# Substitutions in a minibinder against a bacterial SCP2 domain-containing protein

The starting design was an 80-residue minibinder that laid its fourth strand alongside a strand of its target, a bacterial SCP2 domain-containing protein.

Target sequence: MERFRKYLGMDINLENVSNQQRLEAFGIACRYAPDPPEDFDEFEFGTDFAGQDNIVITVTVELGKIKKIMFGVADAEDPDIIRSLTGPQLNAFLSKKGDQLVGFFDYITG

Starting design: MSPEEFLELAVPLAERVVQRVFERTFGEPPSPPDLELDAKQRDNRILIEVYYGDFEFELFIRREGDGLRVKVRIEEDEDE

The two are predicted to dock like this:
Amino acid sequence: MERFRKYLGMDINLENVSNQQRLEAFGIACRYAPDPPEDFDEFEFGTDFAGQDNIVITVTVELGKIKKIMFGVADAEDPDIIRSLTGPQLNAFLSKKGDQLVGFFDYITG
Amino acid sequence: MSPEEFLELAVPLAERVVQRVFERTFGEPPSPPDLELDAKQRDNRILIEVYYGDFEFELFIRREGDGLRVKVRIEEDEDE
């Protein structure tokens, strides 16, 4: 998580979050991207195009600035419920995908 | 829809969602006196934060077509 603190307070590039072809290069799917976002809003991304890793990334914004980044897992019975990853689960995910995620966040904030 | 109409539709939905999420998480329905709530509303968004023990439940409600969508984020406080 420390690697991602630098994105807090940055603007989201609304053109880039809608570029699905470029996001696929990072292994990311945009599930929800308000344009423009409300005064408080969220962006939602999936990390599994084939339905295997159920990791969801939520990016909360306030007044156009990133305020919170959460990695979670959608509930098996209700995909609208997202539970944050625990320390070991988060560490395993970031060990596998951390470099791609930095590239992704650099792109959506660039 | 007016902000009052949005809220009138959103409240019963939020109550049902909170009940279901608590049952799935704790195995029992919520006890309202034990819950701490904070809410923000805008024209098309409602955020309800529910605090219970070490948990924070964030109900993000938005307009979607002719209806409403509720997303729930569940976070457990972990000291780091």

Every structure here was computed, and every verdict on binding was a prediction from a modeled interface, not a measurement. Residues belong to the binder unless marked as the target's.

In strand 4, Val72 and Ile74 made backbone hydrogen bonds with target Asp80, Ile82 and Ser84, while Arg69, Lys71 and Arg73 met acidic side chains. Helix 1 rested against target Ile81 and Arg83, and Lys40, Arg42, Arg45 and Leu47 gathered around target Phe40. Each mutant was built on the best design so far, called the baseline, and compared with it.

## Arg45 to His, Arg62 to Val, Glu75 to Val

Arg45 in strand 2 formed a salt bridge with target Asp41, and Arg62 in strand 3 touched target Tyr32. Glu75 in strand 4 paired with target Lys68 and lay against target Met70.

Given these substitutions, the model expected diminished binding. His45 hydrogen-bonded to target Glu38 and Val62 kept its neighbor, but Val75 only grazed the target. The lost salt bridges and thinner packing probably contributed.

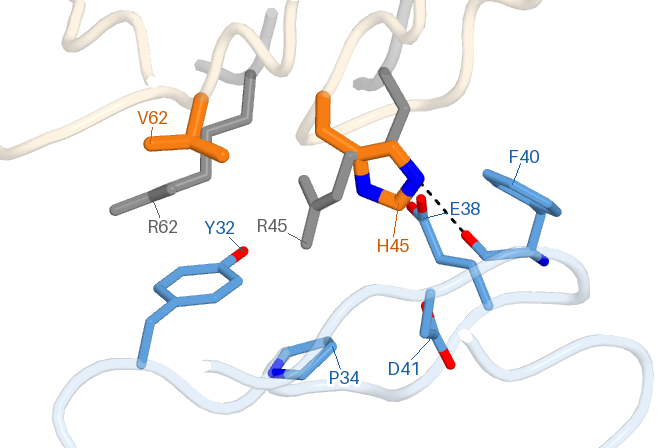
Arg45 to His and Arg62 to Val near target Tyr32, Glu38 and Asp41, with old side chains gray, new ones orange and target residues blue. Dashes in these pictures mark polar contacts in a single prediction; the discussion ignores those that don't recur across predictions.

## Ile74 to Val, Glu75 to Phe, Glu76 to Gln

Ile74 rested on target Ile81 and Arg83, Glu75 met target Lys68 and Met70, and Glu76, beginning the tail, brushed target Ser84.

By the model's reckoning, this mutant was a stronger binder, and it became the baseline. Val74 preserved the strand pairing, Gln76 made little contact, and Phe75 covered target Lys68 and Met70. An aromatic ring against those long side chains plausibly repaid the lost salt bridge, though its contribution was not isolated.

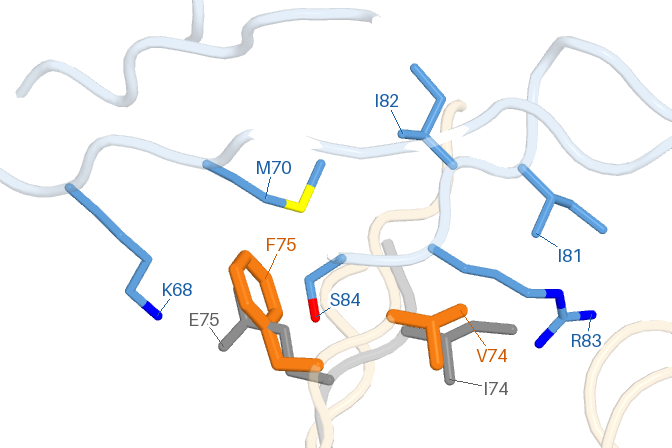
Ile74 to Val and Glu75 to Phe beside target Lys68, Met70 and Arg83.

## Thr25 to Arg, Glu49 to Asp, Arg69 to Lys

Thr25 in helix 1 hydrogen-bonded to target Arg83, and Arg69 paired with target Asp80. Glu49 in strand 2 had no lasting contact.

According to the structural model, the substitutions decreased binding. Lys69 kept its salt bridge, but Arg25 brought positive charge close to target Arg83, probably exchanging a hydrogen bond for repulsion.

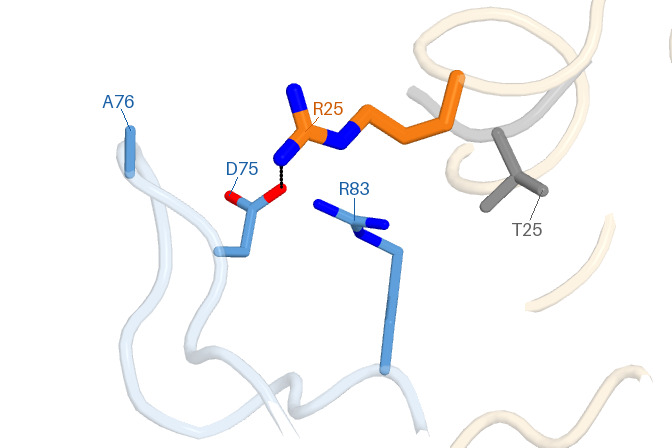
Thr25 to Arg near target Asp75 and Arg83.

## Gln41 to Val, Arg45 to Ser, Ile46 to Ala, Asp54 to Gly

Arg45 contacted target Phe40 and Asp41, while neighboring Ile46 skimmed target Phe40. Gln41 in strand 1 and Asp54 in a loop had no steady partners.

Taken as a whole, this mutant was predicted to bind more tightly, and all four substitutions were kept. Ser45 touched target Glu38, while Thr25 and Phe60 gained packing against target Arg83 and Thr60, respectively. Closer seating may have outweighed the salt bridges lost by Arg45 and Arg20.

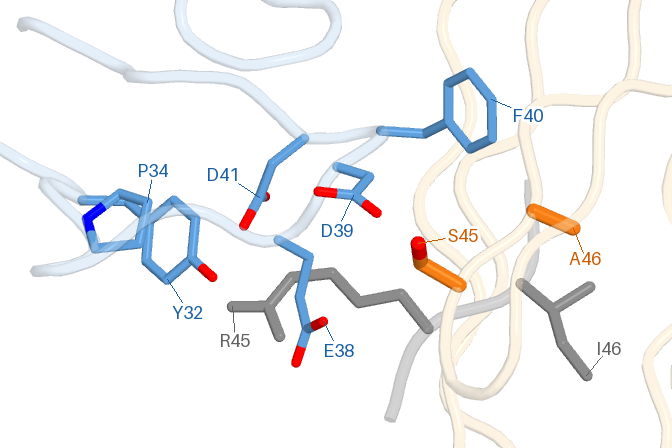
Arg45 to Ser and Ile46 to Ala near target Glu38, Phe40 and Asp41.

## Thr25 to Arg, Arg69 to Lys, Asp77 to Tyr

Thr25 held target Arg83, Arg69 paired with target Asp80, and Asp77 in the tail grazed target Ser84.

With these substitutions included, the binder was expected to fall far short of the baseline. Its position shifted: Arg25 paired with target Asp75, Lys69 lost contact, and Tyr77 scarcely reached target Thr86. Accommodating the long arginine may have displaced helix 1, where Val21 lost its packing and Arg24 its salt bridges.

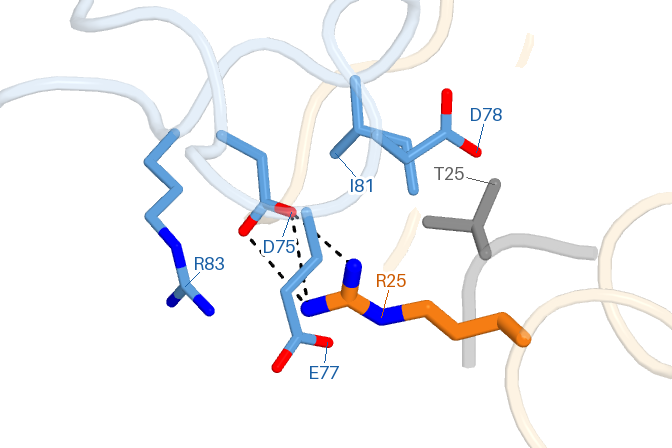
Thr25 to Arg near target Asp75, Ile81 and Arg83, with the old binder laid onto the new pose.

## Ala10 to Ser, Glu58 to Leu

Ala10 in helix 1 made no steady contact. Glu58 in strand 3 formed a salt bridge with target Lys68.

Given this pair, the model expected improved binding, and both entered the baseline. Ser10 stayed out of contact, Leu58 only brushed target Thr60 and Lys68, and Lys40 gained packing against target Glu62. These contacts did not readily explain the gain.

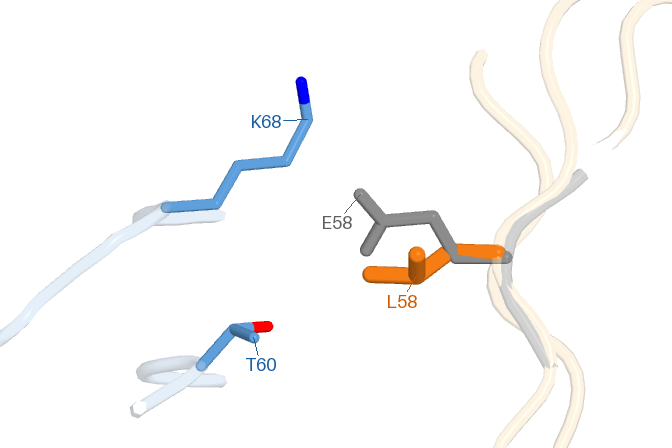
Glu58 to Leu beside target Thr60 and Lys68.

## Leu47 to Phe, Arg62 to Thr, Arg73 to Lys, Phe75 to Val

Leu47 in strand 2 touched target Phe40, and Arg62 bonded to target Tyr32 and Asp41. Arg73 bridged target Glu42 and Glu44 and, like Phe75, lay against target Met70.

By the model's reckoning, this mutant was a far weaker binder. Phe47 kept its contact, but Thr62 disengaged, Lys73 lost target Glu44, and Val75 lost target Met70. Shortening several engaged side chains together was the likely cost.

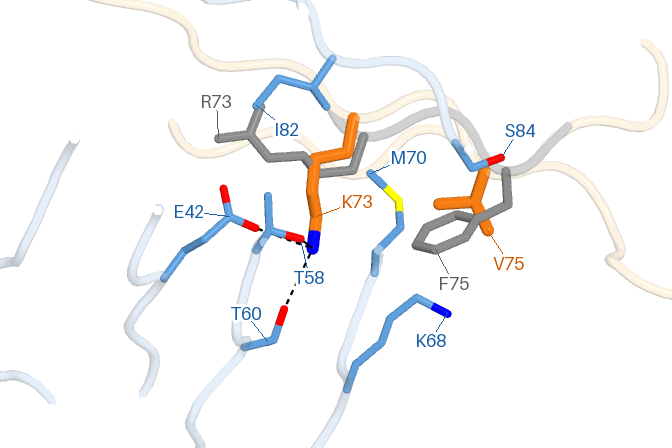
Arg73 to Lys and Phe75 to Val near target Glu42, Lys68 and Met70.

## Phe60 to Asn, Arg73 to His, Val74 to Ile

Phe60 in strand 3 covered target Phe40, Asp41, Glu42 and Thr60. Arg73 bridged the target glutamates, and Val74 touched target Arg83.

According to the structural model, binding decreased sharply. The binder shifted, and Asn60 and His73 made hydrogen bonds that apparently could not replace aromatic packing and salt bridges. Ile74 retained the valine's contacts, making it a less likely cause.

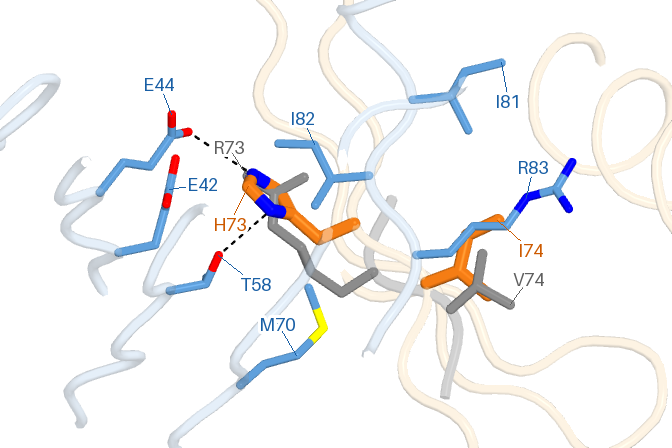
Arg73 to His and Val74 to Ile near target Glu44, Thr58 and Arg83.

## Glu49 to Asp, Phe60 to Tyr, Lys71 to Asn, Phe75 to Met

Glu49 grazed target Lys67, and Lys71 paired with target Glu44. Phe60 lay by target Phe40 and Thr60, and Phe75 by target Lys68 and Met70.

Taken together, these substitutions were predicted to loosen binding greatly. Asp49 made no contact, Asn71 lost the salt bridge, and Tyr60 left target Thr60 while bonding to the backbone of target Phe40. Met75 kept the ring's partners. Removing positive charge beside an acidic surface may have hurt, as may methionine's greater flexibility.

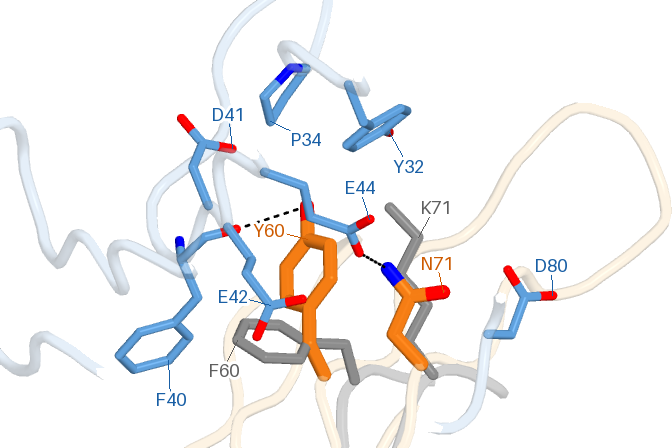
Phe60 to Tyr and Lys71 to Asn near target Phe40, Glu42 and Glu44.

## Lys40 to Gln, Arg42 to Lys, Leu47 to Lys

All three old residues touched target Phe40. Lys40 in strand 1 also paired with target Glu62, and Arg42 in the following loop with target Asp39.

With these substitutions included, the binder was expected to track the baseline closely, and they were not kept. Lys42 preserved its salt bridge, and Lys47 took over the one Gln40 gave up. Positive charge could apparently serve target Glu62 from either position.

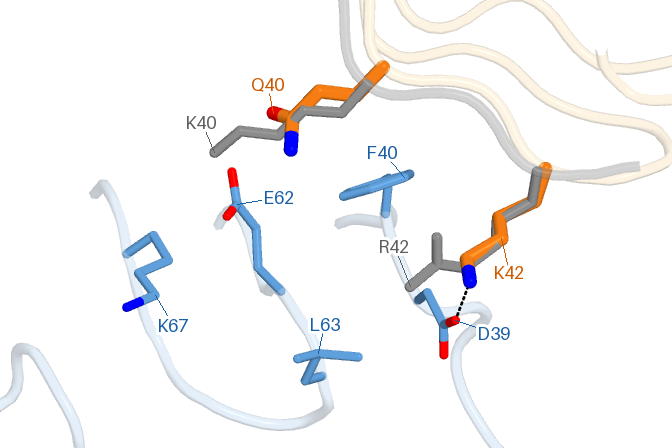
Arg42 to Lys and Lys40 to Gln around target Asp39, Phe40 and Glu62.

## Arg42 to Ala, Arg69 to Val, Arg73 to Lys, Gln76 to Glu

Arg42 and Arg69 paired with target Asp39 and Asp80, respectively. Arg73 held the target glutamates and the backbone of target Asp80, while Gln76 met target Arg83 and Ser84.

Given these substitutions, the model expected diminished binding. Ala42 and Val69 lost their salt bridges, and Lys73 kept its own but lost the backbone hydrogen bond. A new pairing of Glu76 with target Arg83 seemingly could not compensate.

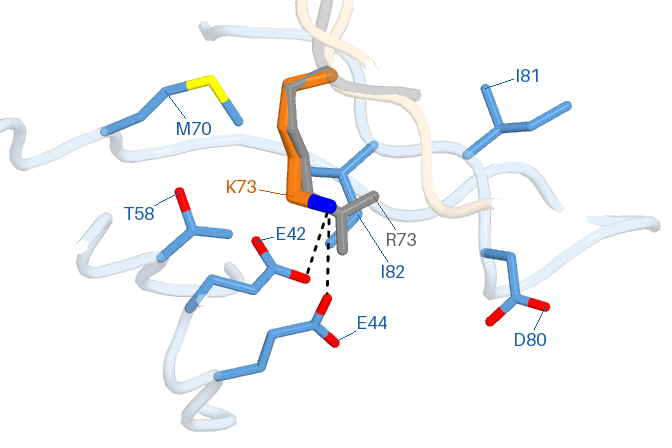
Arg73 to Lys among target Glu42, Glu44, Met70 and Asp80.

## Arg73 to Gly, Gln76 to Tyr

Besides making polar contacts, Arg73 lay across target Met70 and Ile82. Gln76 touched target Arg83 and bonded to target Ser84.

By the model's reckoning, this mutant bound much more weakly. Tyr76 retained most of the glutamine's contacts, whereas Gly73 hardly met the target. Glycine was the likelier cause, since it removed both charge and packing and generally destabilizes strands.

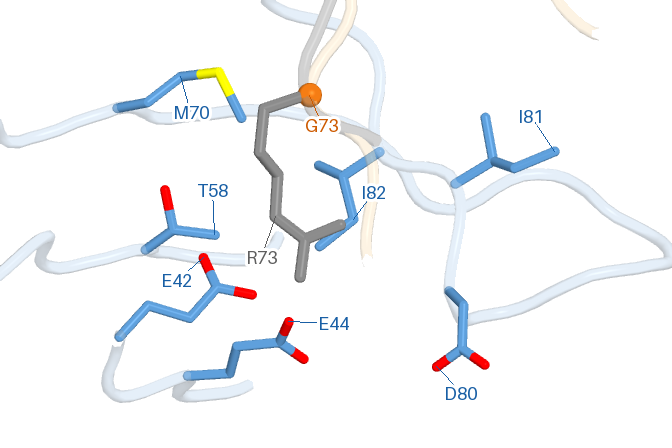
Arg73 to Gly near target Glu42, Glu44, Met70 and Ile82.

## Arg42 to His, Val72 to Glu, Arg73 to Tyr, Val74 to Tyr

Both arginines formed salt bridges, while Val72 and Val74 paired with the target strand and touched target Ile81 and Arg83, respectively.

According to the structural model, binding fell steeply. The backbone pairing survived, but His42 and Tyr73 traded salt bridges for hydrogen bonds, and Glu72 lost its packing. Added negative charge probably suited this acidic surface poorly, and bulky Tyr74 may have crowded Thr25 away from target Arg83.

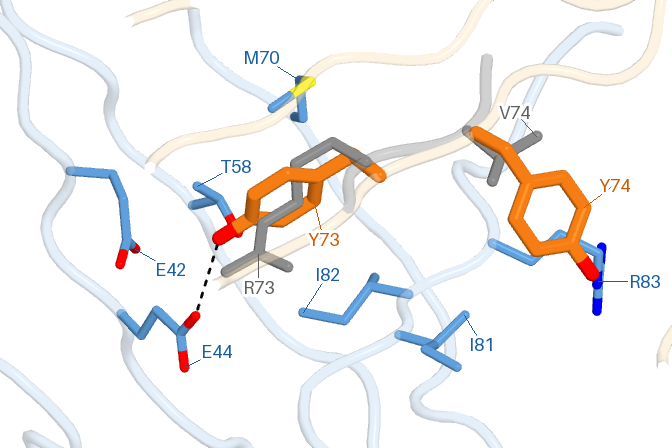
Arg73 to Tyr and Val74 to Tyr near target Glu42, Glu44, Ile81 and Arg83.

## Thr25 to Arg, Asp77 to Tyr

Thr25 still held target Arg83, and Asp77 skimmed the target from Ser84 to Gly87.

Taken alone, this pair was predicted to make binding less tight. Tyr77 found packing against target Met70, Ser84 and Thr86, but the binder shifted, Arg25 made little contact, and Val21 left target Ile81. Every mutant carrying Arg25 had fared worse, suggesting that this helix position needed a small, uncharged residue.

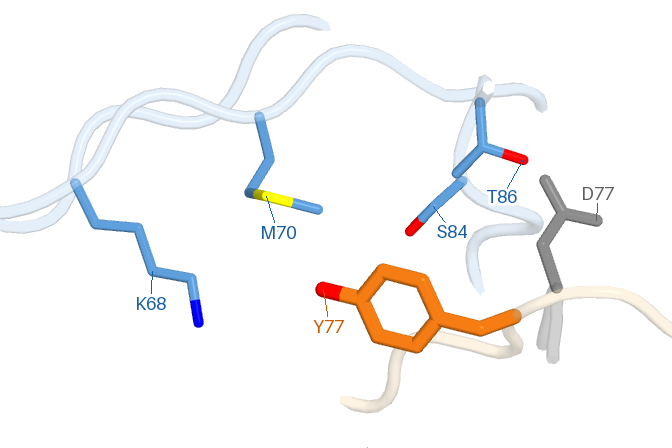
Asp77 to Tyr near target Met70, Ser84 and Thr86, with the old binder laid onto the new pose.

## Lys40 to Trp, Arg42 to Tyr, Val70 to Arg, Lys71 to Tyr

Lys40, Arg42 and Lys71 paired with target Glu62, Asp39 and Glu44, respectively. Val70 in strand 4 brushed target Asp80.

With these substitutions included, the binder was expected to underperform the baseline by a wide margin. The aromatic rings all found packing, but the salt bridges vanished and Arg70 supplied none. Phe60 also lost contacts. Bulk appeared to be a poor replacement for complementary charge.

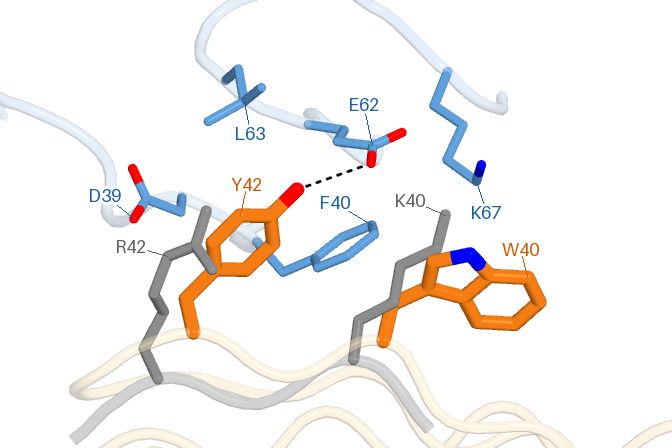
Arg42 to Tyr and Lys40 to Trp around target Asp39, Phe40 and Glu62.

## Asp77 to Tyr, Asp79 to Leu

In the tail, Asp77 lightly touched the target around Ser84, and Asp79 had no steady partner.

Given this pair, the model expected essentially unaltered binding, so the baseline stood. Tyr77 rested against target Ser84, but Leu79 remained free. The modest new packing may have been offset by bonds lost at Arg62 and Lys71.

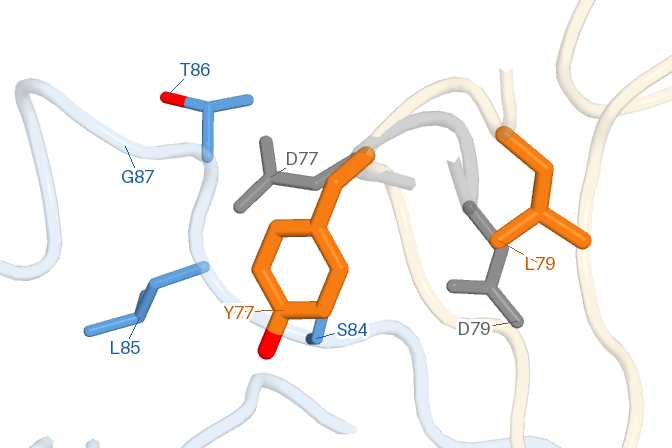
Asp77 to Tyr and Asp79 to Leu near target Ser84, Leu85, Thr86 and Gly87.

## Asp77 to Tyr, Asp79 to Leu, Glu80 to Gln

The same loosely engaged aspartates were replaced along with terminal Glu80, which had no lasting contact.

By the model's reckoning, this mutant was a stronger binder, and it became the baseline. Tyr77 lay against target Ser84, Leu85 and Leu90 and hydrogen-bonded to the backbone of target Phe71. Leu79 touched target Thr86, and both residues made backbone hydrogen bonds with target Gly87.

Only Glu80 to Gln distinguished this mutant from the preceding one, yet Gln80 merely grazed target Pro88. Its effect was probably indirect: removing a negative charge may have let the tail settle onto the target.

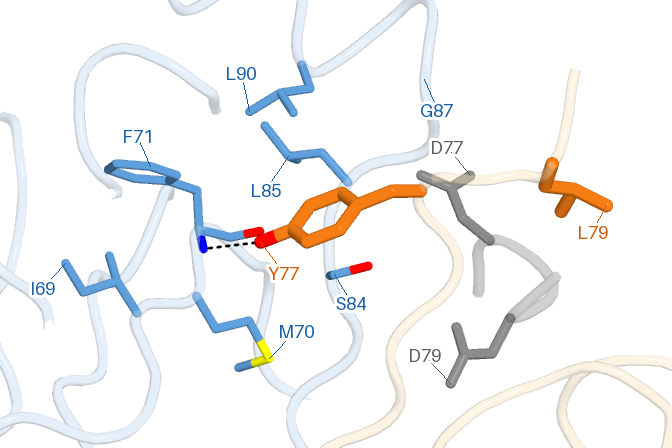
Asp77 to Tyr and Asp79 to Leu near target Phe71, Leu85, Gly87 and Leu90.

## Arg42 to Asn, Val74 to Ala, Phe75 to Met, Gln80 to Met

Arg42 paired with target Asp39, Val74 touched target Arg83, Phe75 covered target Lys68 and Met70, and Gln80 brushed target Pro88.

According to the structural model, binding decreased greatly. Asn42 lost the salt bridge, and Ala74 kept only its backbone bonds. Met75 retained packing, while Met80 scarcely touched the target. Several losses probably added up, and none was isolated.

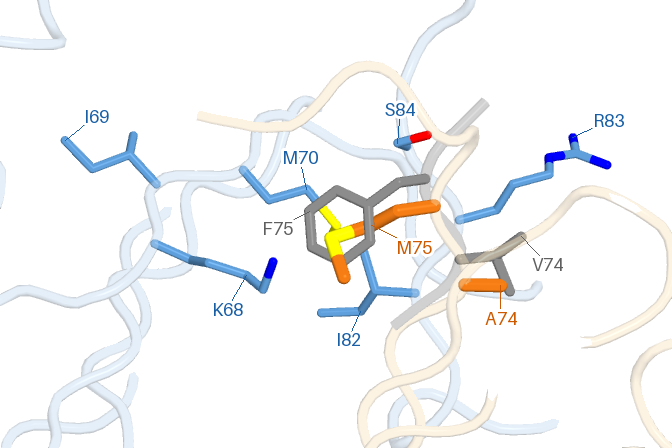
Val74 to Ala and Phe75 to Met near target Lys68, Met70 and Arg83.

## Lys71 to Tyr, Tyr77 to Asn

Lys71 formed a salt bridge with target Glu44, and Tyr77 sat against target Leu85 and Leu90.

Taken together, the two substitutions were predicted to make binding far less tight. Tyr71 touched target Asp80 but lost the salt bridge, Asn77 disengaged, and Leu79 left target Thr86. The tyrosine had probably anchored the tail, though the lost charge could also have mattered.

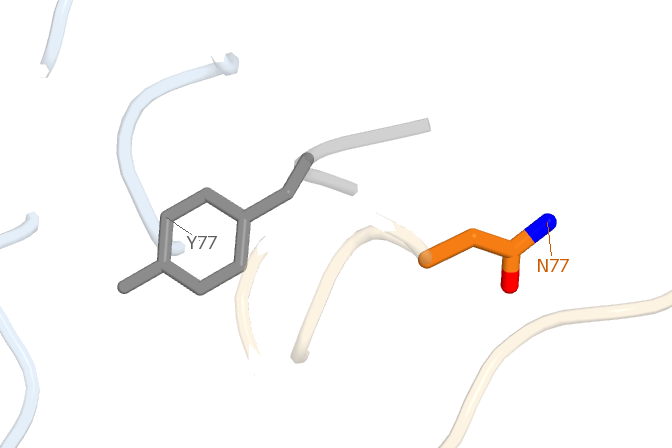
Tyr77 to Asn, with the old binder laid onto the new pose and no target residue close enough to draw.

## The final design and what the target favored

The best design was the mutant that added Asp77 to Tyr, Asp79 to Leu and Glu80 to Gln. It also carried Ser10, Val41, Ser45, Ala46, Gly54, Leu58, Val74, Phe75 and Gln76. Its interface was modeled with confidence, and its predicted binding was far better than the starting design's.

Final design: MSPEEFLELSVPLAERVVQRVFERTFGEPPSPPDLELDAKVRDNSALIEVYYGGFEFLLFIRREGDGLRVKVRVFQYELQ

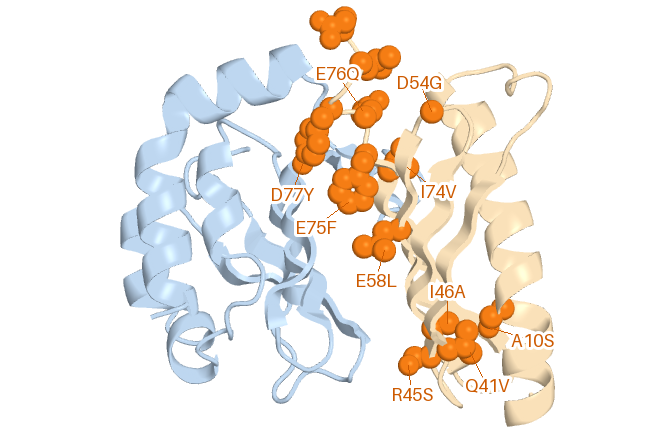
The final complex, with the target pale blue, the binder pale orange and side chains that differ from the start as orange spheres.

The predictions favored a binder strand paired with the target from Asp80 to Ser84, with compact, branched hydrophobic residues at binder positions 72 and 74. They favored positive side chains facing the target's acids, especially Arg73, Lys71 and arginine or lysine at 42, along with a lysine at 40 or 47. Aromatic rings appeared useful at particular sites: Phe60 near target Phe40, Phe75 over target Lys68 and Met70, and Tyr77 by target Leu85 and Leu90, provided the tail also carried Leu79 and Gln80.

The predictions disfavored arginine in place of Thr25, replacement of Arg73, and aromatic bulk in place of salt-bridging lysines and arginines. Because the substitutions came in groups, most of these preferences remained inferences from recurring patterns.